The target is a CdiI C-terminal domain-containing protein from Actinomycetes.

Target sequence, whose residues carry no prefix: MDLSYWSIEEYERSWRDSLQVIFEGEERDSCLVASITDPEVSNFIFCWPLYRRGGDVIIQNSIIFLDELERGFNPLEPWSSVRPRLTVDEDGNSISEWRTSASAVRVFLGGC

Starting antibody Fv, numbered sequentially along its heavy (H:) and light (L:) chains: VH: QVQLVQSGAELKKPGASVKLSCKASGYTFTSYFISWVKQATGQGLEWIGEIKPLNGKTYYNEKFKGRATLTADKSTSTAYMELRSLRSEDSAVYFCARIKRSRGDFIWGTGTTVTVSS VL: DIQMTQSPSSLSASVGDRVTITCKASDHVYNKLAWYQQKPGQAPRLLISGASSLQTGVPSRFSGSGTGKDYTLTISSLQPEDFATYYCQQYLVRPLTFGGGTKVEIK

Predicted starting complex, target first:
């Protein structure tokens, strides 16, 4: 987690906003920004995509290359840059993922 | 079929300029960066820079910044590299390549030989 | 800048041998690493991307492995057509950088 651009409080606020998106429906995608530097000069960011599928939330680890986005990156709405869930990336490699429940995410969100 | 067809061989004198072309077909030209790579005879590969054709944004290896200029023409799906103030050590094959760093789907052009000789 | 150190610079091997080529990055490249084969007078041919993903049409005797800073290309049973120079390349950060190459010669 890089603190040169966002403070700890800014990461926590961003995570709360991103987690709230998960609860806008049972088939919702979001992401948590794991590490960000100034988007005006940054090459990429690390994120944790979140894919809600009913009572399950699938979590992945990802790199977003900011200069490959058609519309640019919005740090206030990072979920707008999350890609559809894949279990095999475009290189043909398996994407590591883990699972939690929507109820566990709601408990975490309530403790923020 | 994705293809990158490069312009023909160039013979230049020291101090001249050269402008190389790279015509893309078989894919959406604006969806990928075009990189340029130098390979001197019997030598390795050296990245010169790349351009995003969608908006013309360029990125250069500092070694070539100030001498290399990358452009792209969306209407002809063609990328260009101009190299100025040529020296004998600029004699090389120059490749263009379609690149997207989020994907490992790299396609290389046919190469253009540039010879700089007094 | 991330420097790519490739070894060996050349090797000689017999048909059927297992060949291993290594590539060390000066910083983590997070599996954004490609392997190329190049024969004289030709453009580089992409063999492997994402450190381990074999490209369509590349024989299964080629494989890639590694994480972090240390990556390996393996040819499990060398064939006469594998006589070429091999390069690694990181594609995480600009400037994009290549290893110095490994020339594979058949005895």
């Amino acid at each position: 987690m890089d603190l040169s651009y966002w403070s700890i409080e800014e990461y926590e606020r961003s995570w709360r906003d991103s987690l709230q998106v998960i609860f806008e429906g049972e088939e919702r995608d979001s992401c948590l920004v794991a590490s960000i530097t100034d988007p005006e000069v940054s090459n990429f960011i690390f994120c944790w995509p979140l894919y809600r599928r009913g009572g399950d939330v699938i979590i992945q680890n990802s790199i977003i290359f900011l200069d490959e986005l058609e519309r640019g990156f919005n740090p206030l709405e990072p979920w707008s840059s999350v890609r559809p869930r894949l279990t095999v990336d475009e290189d043909g490699n398996s994407i590591s993922e883990w699972r939690t429940s929507a109820s566990a995410v709601r408990v975490f969100l309530g403790g923020c | 079929q994705v293809q990158l067809v490069q312009s023909g061989a160039e013979l230049k004198k020291p101090g001249a300029s050269v402008k190389l072309s790279c015509k893309a077909s078989g894919y959406t030209f604006t969806s990928y960066f075009i990189s340029w790579v130098k390979q001197a005879t019997g030598q390795g590969l050296e990245w010169i820079g790349e351009i995003k054709p969608l908006n013309g944004k360029t990125y250069y290896n500092e070694k070539f910044k100030g001498r290399a200029t990358l452009t792209a023409d969306k209407s002809t799906s063609t990328a260009y590299m101009e190299l100025r103030s040529l020296r004998s050590e600029d004699s090389a094959v120059y490749f263009c390549a379609r690149i997207k760093r989020s994907r490992g789907d790299f396609i290389w052009g046919t190469g253009t030989t540039v010879t700089v000789s007094s | 800048d991330i420097q790519m150190t490739q070894s060996p610079s050349s090797l000689s091997a017999s048909v059927g041998d297992r060949v291993t080529i290594t590539c060390k990055a000066s910083d983590h490249v997070y599996n954004k690493l490609a392997w190329y084969q190049q024969k004289p007078g030709q453009a580089p041919r992409l063999l492997i991307s994402g450190a381990s993903s074999l490209q369509t049409g590349v024989p299964s005797r080629f494989s890639g492995s590694g994480t972090g800073k240390d990556y390996t290309l393996t040819i499990s049973s060398l064939q006469p057509e594998d006589f070429a120079t091999y390069y690694c390349q990181q594609y995480l950060v600009r400037p994009l950088t290549f290893g110095g190459g490994t020339k594979v010669e058949i005895k």

All structures and binding outcomes here are computed predictions, not measurements.

## Mutant 1

Which binds more strongly, H:Arg101Leu with H:Arg103Lys or the running best, for now the starting design? Neither; they are predicted to be about equivalent.

In CDR-H3, H:Arg101 hydrogen-bonds to Asn43, lies against Phe65 and forms a salt bridge with Asp67. Leucine instead rests on Asn43, Phe44 and Asp67, while H:Lys103 loses the arginine's salt bridge to Glu90. The binder shifts, bringing L:Lys32 and L:Tyr91 onto Phe44, which may offset the losses. The starting design stays.

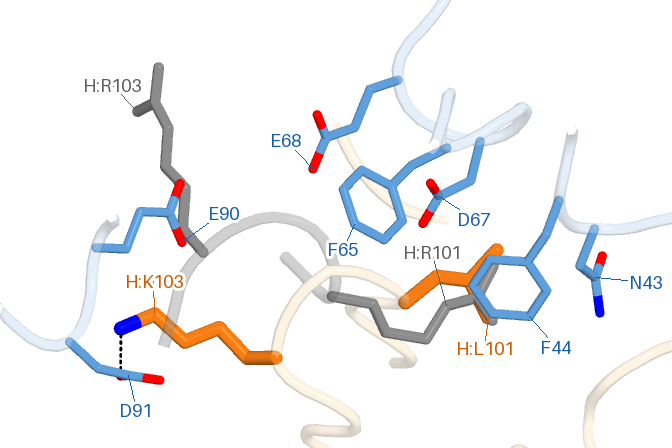
H:Arg101Leu and H:Arg103Lys near Asn43, Asp67 and Glu90, with old side chains gray, new ones orange and target residues blue. Dashes in these pictures mark polar contacts in a single prediction; some don't hold up in repeat predictions, and the text doesn't count them.

## Mutant 2

Is H:Arg101Leu with L:Leu92Val and L:Val93Pro better, worse or the same? Far worse, by prediction.

No reliable complex emerges. In CDR-L3, L:Leu92 normally covers Phe44 and Phe65, and L:Val93 touches Phe44. Since H:Leu101 is tolerated in mutant 1, suspicion falls on this loop, where valine shortens the reach and proline constrains the backbone.

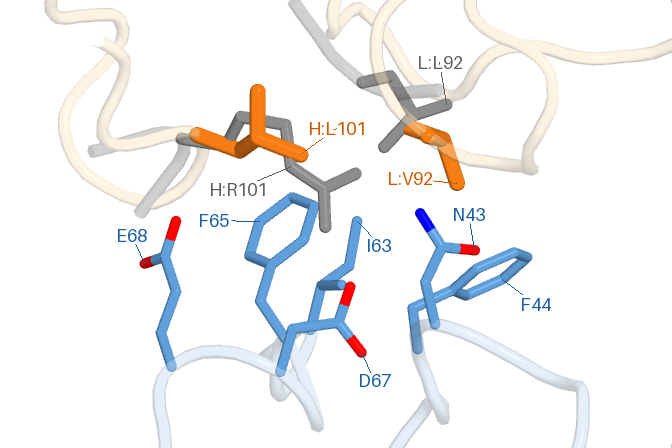
H:Arg101Leu and L:Leu92Val near Phe44, Phe65 and Asp67.

## Mutant 3

Do H:Gly104Tyr, L:Ser53Leu and L:Arg94His make the binder stick better? No, predicted binding is much weaker.

The model cannot place this mutant with confidence. H:Gly104 and L:Ser53 both hydrogen-bond to Asp91 in the running best, and bulkier residues may crowd that spot. Histidine is also a poor replacement for L:Arg94 in its salt bridge with Asp67.

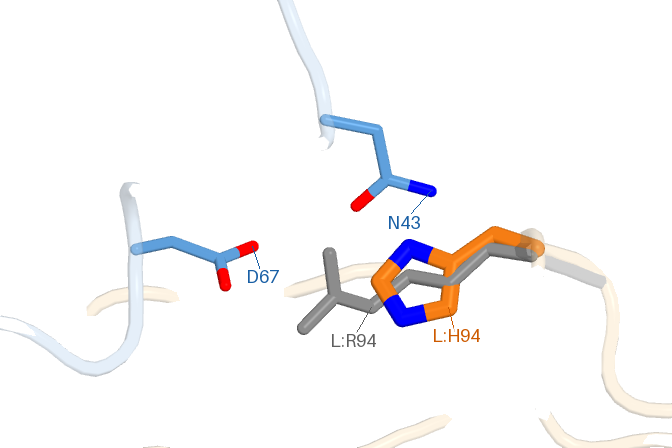
L:Arg94His near Asn43 and Asp67, with the mutant laid onto the earlier design's pose.

## Mutant 4

How does H:Phe33Trp with H:Ser102Asn and L:Ser53Val rank against the running best? The running best is predicted to bind far more strongly.

Again the binding position is uncertain. H:Phe33 ordinarily lies against Asp67 and Glu68, while H:Ser102 hydrogen-bonds to Glu68 and L:Ser53 to Asp91. Asparagine needs more room than serine, and valine has no hydroxyl, so either could disturb these polar contacts.

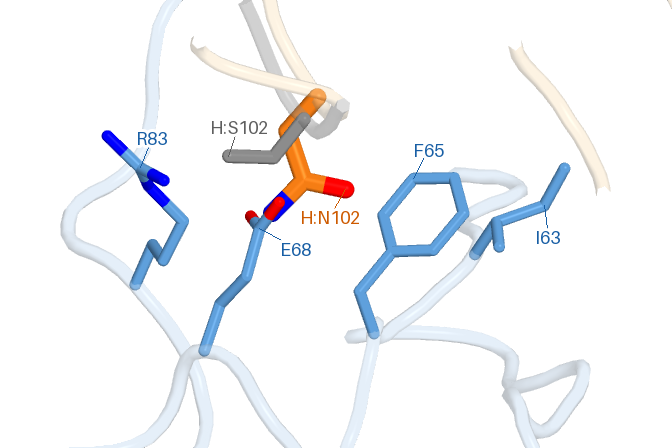
H:Ser102Asn near Phe65 and Glu68, with the mutant laid onto the earlier design's pose.

## Mutant 5

Is H:Phe33Trp with L:Gly50Asp and L:Ser52Leu better, worse or the same? About the same, in the prediction.

The tryptophan in CDR-H1 leaves Glu68 but stays against Asp67 and hydrogen-bonds to its backbone. Both CDR-L2 positions lose their hydrogen bonds to Asn93, which therefore look dispensable. Tryptophan alone probably does not explain mutant 4. The starting design remains the running best.

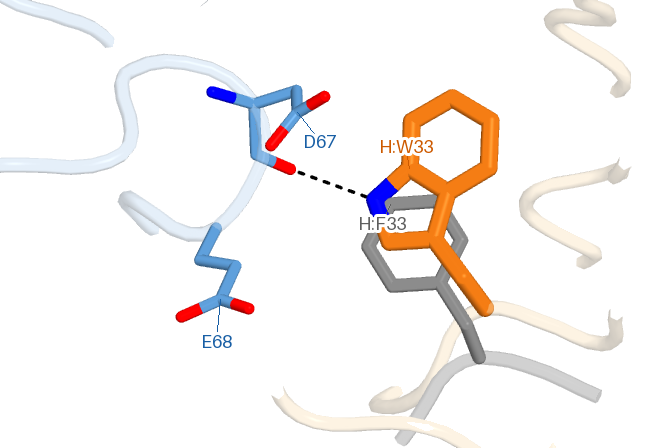
H:Phe33Trp beside Asp67 and Glu68.

## Mutant 6

Do H:Arg103Asn and L:Arg94Asn help the binder hold on? No, they weaken predicted binding.

H:Asn103 still touches Glu90 but cannot form a salt bridge, and L:Asn94 gives up Asp67 to graze Asn43. The unchanged H:Arg101 also loses its salt bridge to Asp67, and H:Ser102 leaves Phe65. This wider loosening may matter more than either replaced charge.

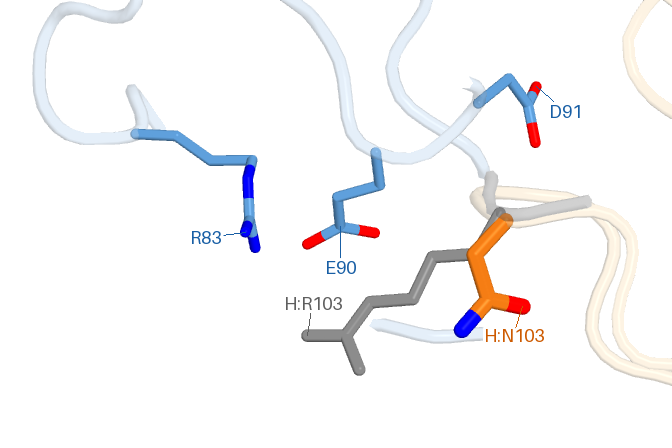
H:Arg103Asn near Arg83, Glu90 and Asp91.

## Mutant 7

Which binds more strongly, H:Ser102Ala with H:Asp105Asn or the running best? The model finds little to separate them.

Alanine loses the hydroxyl's hydrogen bond to Glu68 but keeps the backbone bond and the contact with Phe65, suggesting that small size matters most here. Position H:105, previously clear of the target, now brushes Glu90 and Asp91. The salt bridge from H:Arg103 to Glu90 disappears at no evident cost. Neither substitution is kept.

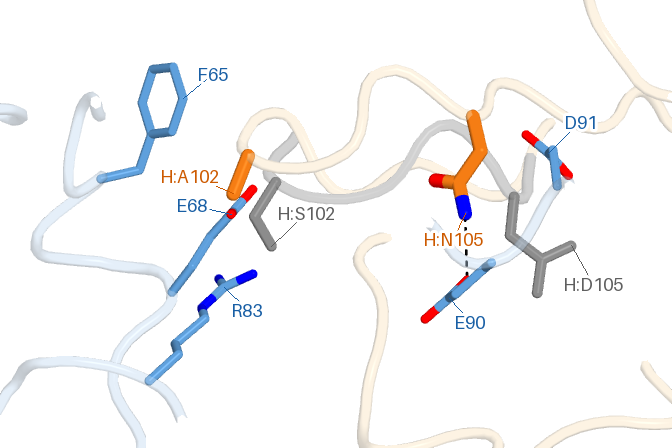
H:Ser102Ala and H:Asp105Asn near Phe65, Glu68, Glu90 and Asp91.

## Mutant 8

Is H:Arg101His with L:Gly50Arg and L:Ser53Ala better, worse or the same? Worse, as modelled.

Histidine keeps the contacts with Phe65 and Glu68 but loses the bonds to Asn43 and Asp67. L:Ala53 no longer hydrogen-bonds to Asp91. L:Arg50 gains a salt bridge with that aspartate, apparently too little to compensate.

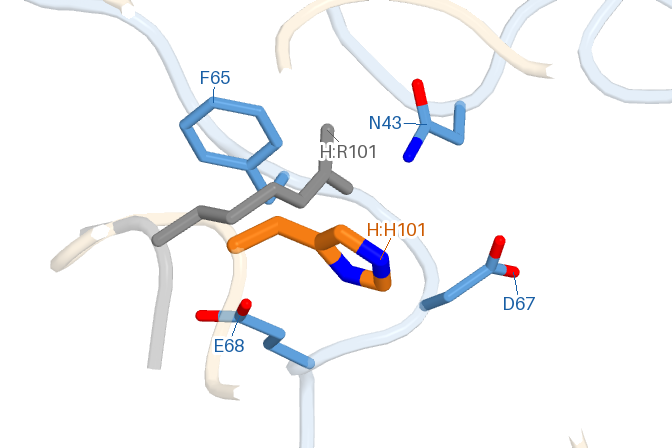
H:Arg101His among Asn43, Phe65, Asp67 and Glu68.

## Mutant 9

Do H:Lys100Met, H:Arg103Glu and L:Val93Phe make the binder stick better? Yes, predicted binding improves.

Methionine settles against Glu68, which lysine only grazed. L:Phe93 keeps valine's contact with Phe44 and offers it a broader, aromatic surface. H:Glu103 makes no lasting contact, ending both the salt bridge with Glu90 and an unfavorable approach to the positive Arg83. Closer packing and less repulsion could each contribute. All three substitutions enter the running best.

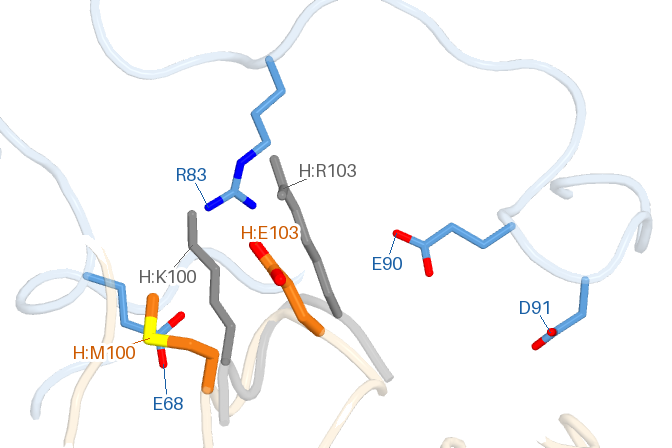
H:Arg103Glu and H:Lys100Met near Glu68, Arg83 and Glu90.

## Mutant 10

How does H:Lys52Leu with L:Ser53Thr rank against the running best? The running best has the stronger predicted binding.

From CDR-H2, H:Lys52 hydrogen-bonds to the backbone of Asp67 and Leu69. Leucine has no amino group to do so and scarcely reaches Asp67. Threonine rests against Asp91 as serine does, making the lysine's loss the likelier cause.

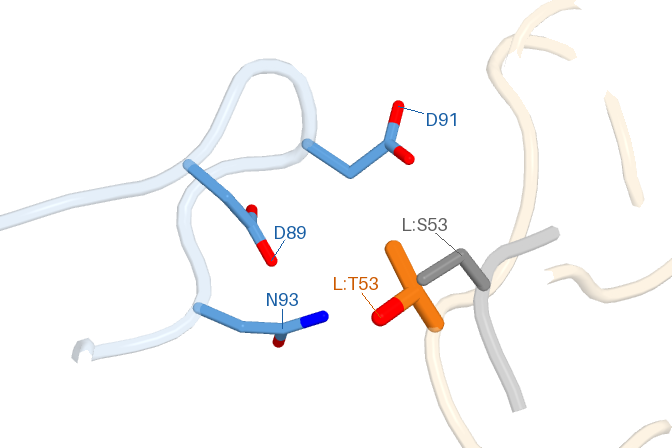
L:Ser53Thr near Asp89, Asp91 and Asn93.

## Mutant 11

Is H:Arg101Lys with L:Tyr30Val and L:Arg94Gly better, worse or the same? It is predicted to be far worse.

No convincing arrangement is found. Both arginines engage Asn43 and Asp67 in the running best; lysine keeps the charge without the branched hydrogen-bonding group, and glycine keeps neither. In CDR-L1, valine may be too short to replace tyrosine against Phe46.

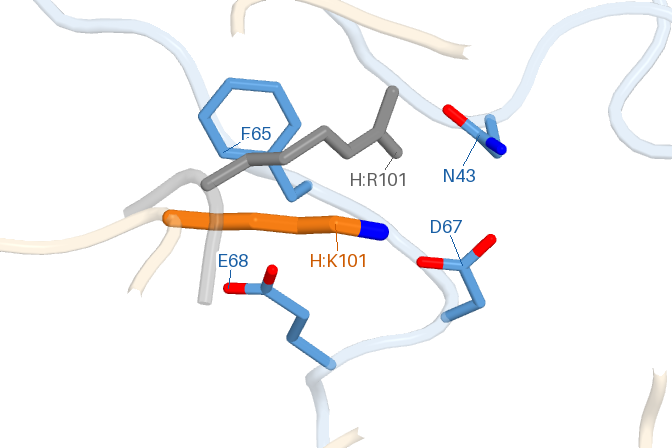
H:Arg101Lys near Asn43, Phe65 and Asp67, with the mutant laid onto the earlier design's pose.

## Mutant 12

Do H:Phe33Leu and L:Arg94Phe tighten the binder's hold? Yes, the model expects stronger binding.

Leucine stays against Asp67 and releases Glu68. L:Phe94 lies against Asn43, giving up the arginine's hydrogen bond there and its salt bridge with Asp67. H:Leu54 now meets Glu70, although H:Tyr59 loses a hydrogen bond to Asp67 and H:Glu50 comes near that like charge. The contacts do not clearly explain the gain, but with H:Arg101 paired to Asp67, a second arginine seems unnecessary. Both substitutions are carried forward.

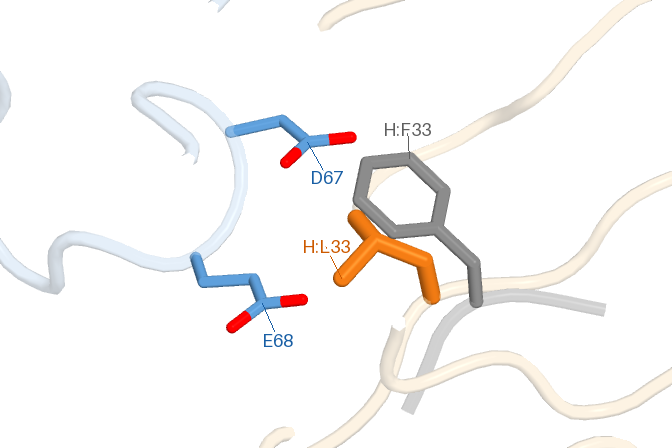
H:Phe33Leu beside Asp67 and Glu68.

## Mutant 13

Which binds more strongly, H:Leu33Lys with H:Lys52Tyr and L:Ser53His, or the running best? The prediction favors the running best.

H:Lys33 adds salt bridges with Asp67 and Glu68, while L:His53 hydrogen-bonds to the backbone of Asp91 and touches Gly92. However, H:Tyr52 merely leans on Glu68, and H:Tyr59 leaves Asp67. As in mutant 10, the backbone bonds from H:Lys52 are gone, and they may be worth more than the new charge pairs.

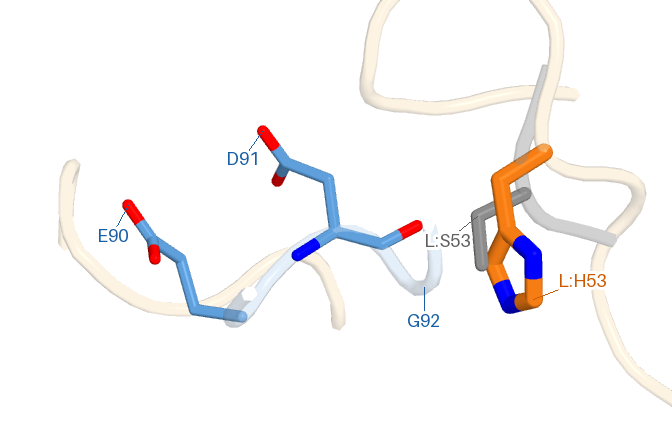
L:Ser53His near Glu90, Asp91 and Gly92.

## Mutant 14

Is L:Tyr30Thr with L:Gly50Asp and L:Leu92His better, worse or the same? Much worse, according to the model.

Threonine only skims Phe46, where tyrosine sat firmly. Histidine keeps leucine's contacts with Phe44 and Ile63 but trades Phe65 for Phe46. Position L:50 stays clear of the target. The likely problem is that more polar side chains cover this hydrophobic patch poorly.

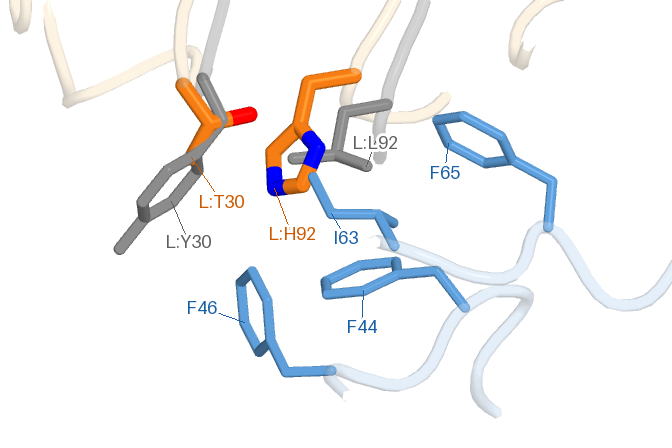
L:Leu92His and L:Tyr30Thr against Phe44, Phe46, Ile63 and Phe65.

## Mutant 15

Do H:Leu33Arg, L:Ser53Thr and L:Tyr91Arg make the binder stick better? No, predicted binding falls sharply.

The antibody adopts a different pose. H:Arg33 forms a salt bridge with Asp67 and touches Phe65, L:Thr53 moves from Asp91 to Ser94 and Ser96, and L:Arg91 grazes Phe46 where tyrosine grazed Phe65. Two large cations may not fit the original arrangement.

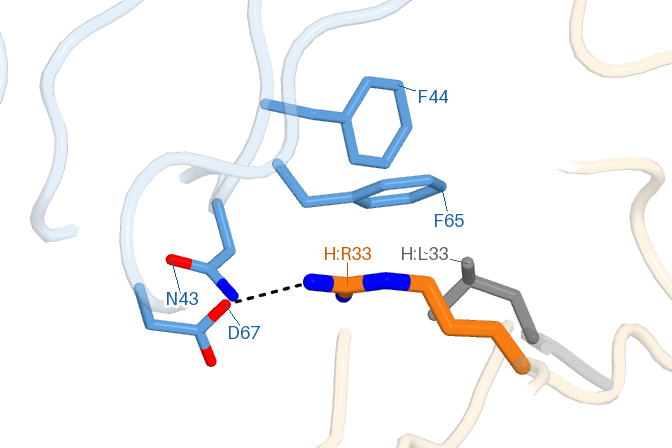
H:Leu33Arg near Phe65 and Asp67, with the old binder laid onto the new pose.

## Mutant 16

How does H:Glu50Tyr with L:Leu92Trp rank against the running best? The running best is expected to bind much more strongly.

The mutant finds no dependable position on the target. Removing the negative charge of H:Glu50 near Asp67 looks sensible, but both replacements add bulk. Tryptophan may overfill the space that leucine occupies against Phe44, Ile63 and Phe65.

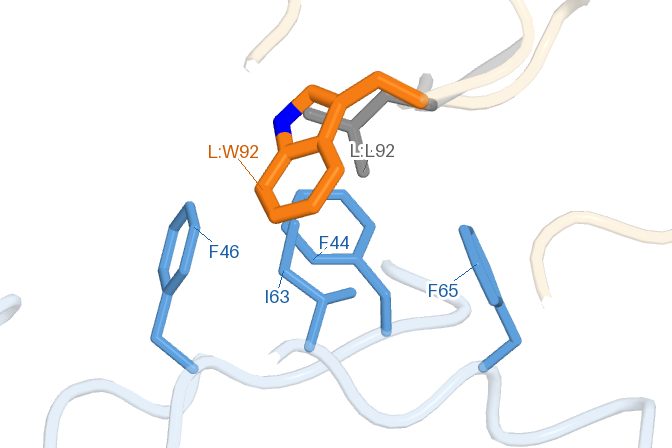
L:Leu92Trp near Phe44, Ile63 and Phe65, with the mutant laid onto the earlier design's pose.

## Mutant 17

Is L:Lys32Phe with L:Ser52Tyr and L:Leu92Trp better, worse or the same? Far worse, by prediction.

L:Phe32 adds Ile63 to the lysine's contact with Phe65, and L:Tyr52 loses serine's faint touch on Asp91. Tryptophan keeps leucine's partners and extends to Phe46, while L:Tyr30 loses that residue. The larger rings may be displacing a useful neighbor.

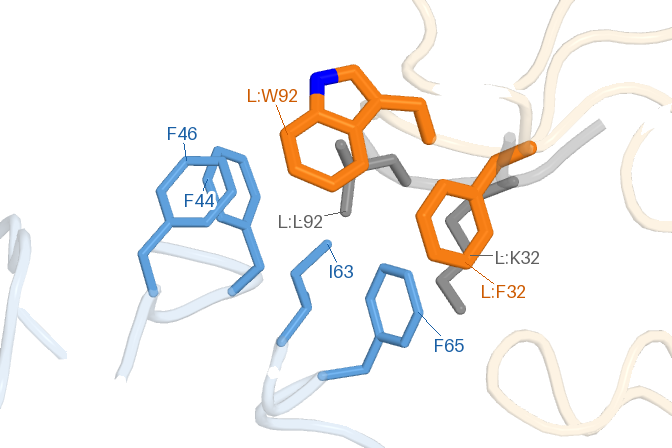
L:Leu92Trp and L:Lys32Phe against Phe44, Phe46, Ile63 and Phe65.

## Mutant 18

Do H:Tyr59Arg, L:Tyr30Trp and L:Phe94Met strengthen the interaction? No, modelled binding weakens.

Arginine abandons tyrosine's place against Asp67 and hydrogen-bonds to the backbone of Val41. L:Trp30 and L:Met94 retain the contacts with Phe46 and Asn43, respectively. Elsewhere, H:Leu54 leaves Glu70 and L:Ser53 loses its bond to Asp91, suggesting a looser fit overall.

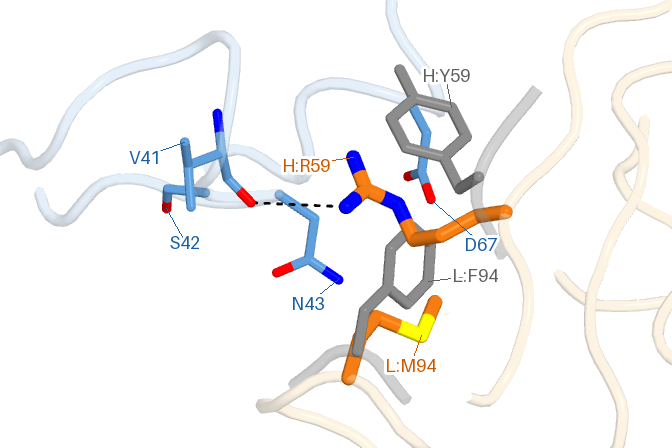
H:Tyr59Arg and L:Phe94Met near Val41, Asn43 and Asp67.

## What the target asks for

The best design overall is mutant 12, carrying H:Phe33Leu, H:Lys100Met, H:Arg103Glu, L:Val93Phe and L:Arg94Phe. Its predicted binding is far better than that of the start, with moderate confidence in the interface.

Final sequence: VH: QVQLVQSGAELKKPGASVKLSCKASGYTFTSYLISWVKQATGQGLEWIGEIKPLNGKTYYNEKFKGRATLTADKSTSTAYMELRSLRSEDSAVYFCARIMRSEGDFIWGTGTTVTVSS VL: DIQMTQSPSSLSASVGDRVTITCKASDHVYNKLAWYQQKPGQAPRLLISGASSLQTGVPSRFSGSGTGKDYTLTISSLQPEDFATYYCQQYLFFPLTFGGGTKVEIK

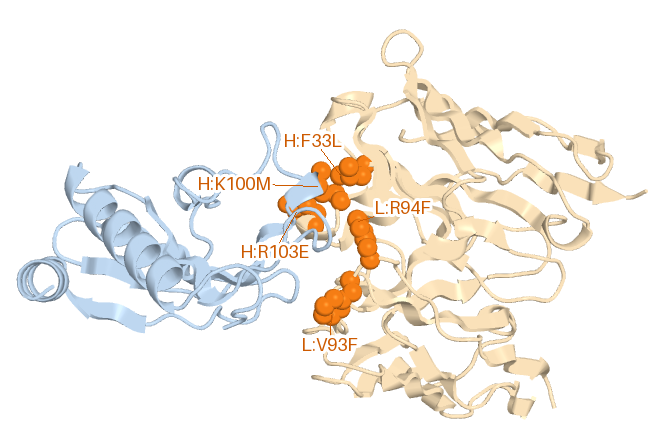
The whole final complex, with the target pale blue, the binder pale orange and side chains that differ from the start as orange spheres.

Every mutant combines substitutions, so preferences at single positions are inferences. On the hydrophobic patch of Phe44, Phe46, Ile63 and Phe65, the predictions favor aromatic rings at L:30 and L:93 around a leucine at L:92. Mutants replacing that leucine with valine, histidine or tryptophan all fare far worse. Beside the patch, L:Phe94 covers Asn43.

Around Asp67 and Glu68, they favor a few well-placed polar groups: H:Arg101 for Asn43 and Asp67, and H:Lys52 for the backbone of Asp67 and Leu69. These are supported by a small residue at H:102 and packing from H:Leu33, H:Tyr59 and H:Met100. At Asp91 they favor serine at L:53, since every mutant replacing it loses ground.

The predictions argue against crowding the hydrophobic patch, making its partners more polar, or adding cations simply because the target is acidic. Mutants with lysine or arginine at H:33 gain salt bridges yet are predicted to bind less well, whereas both improvements give up an arginine and add hydrophobic side chains.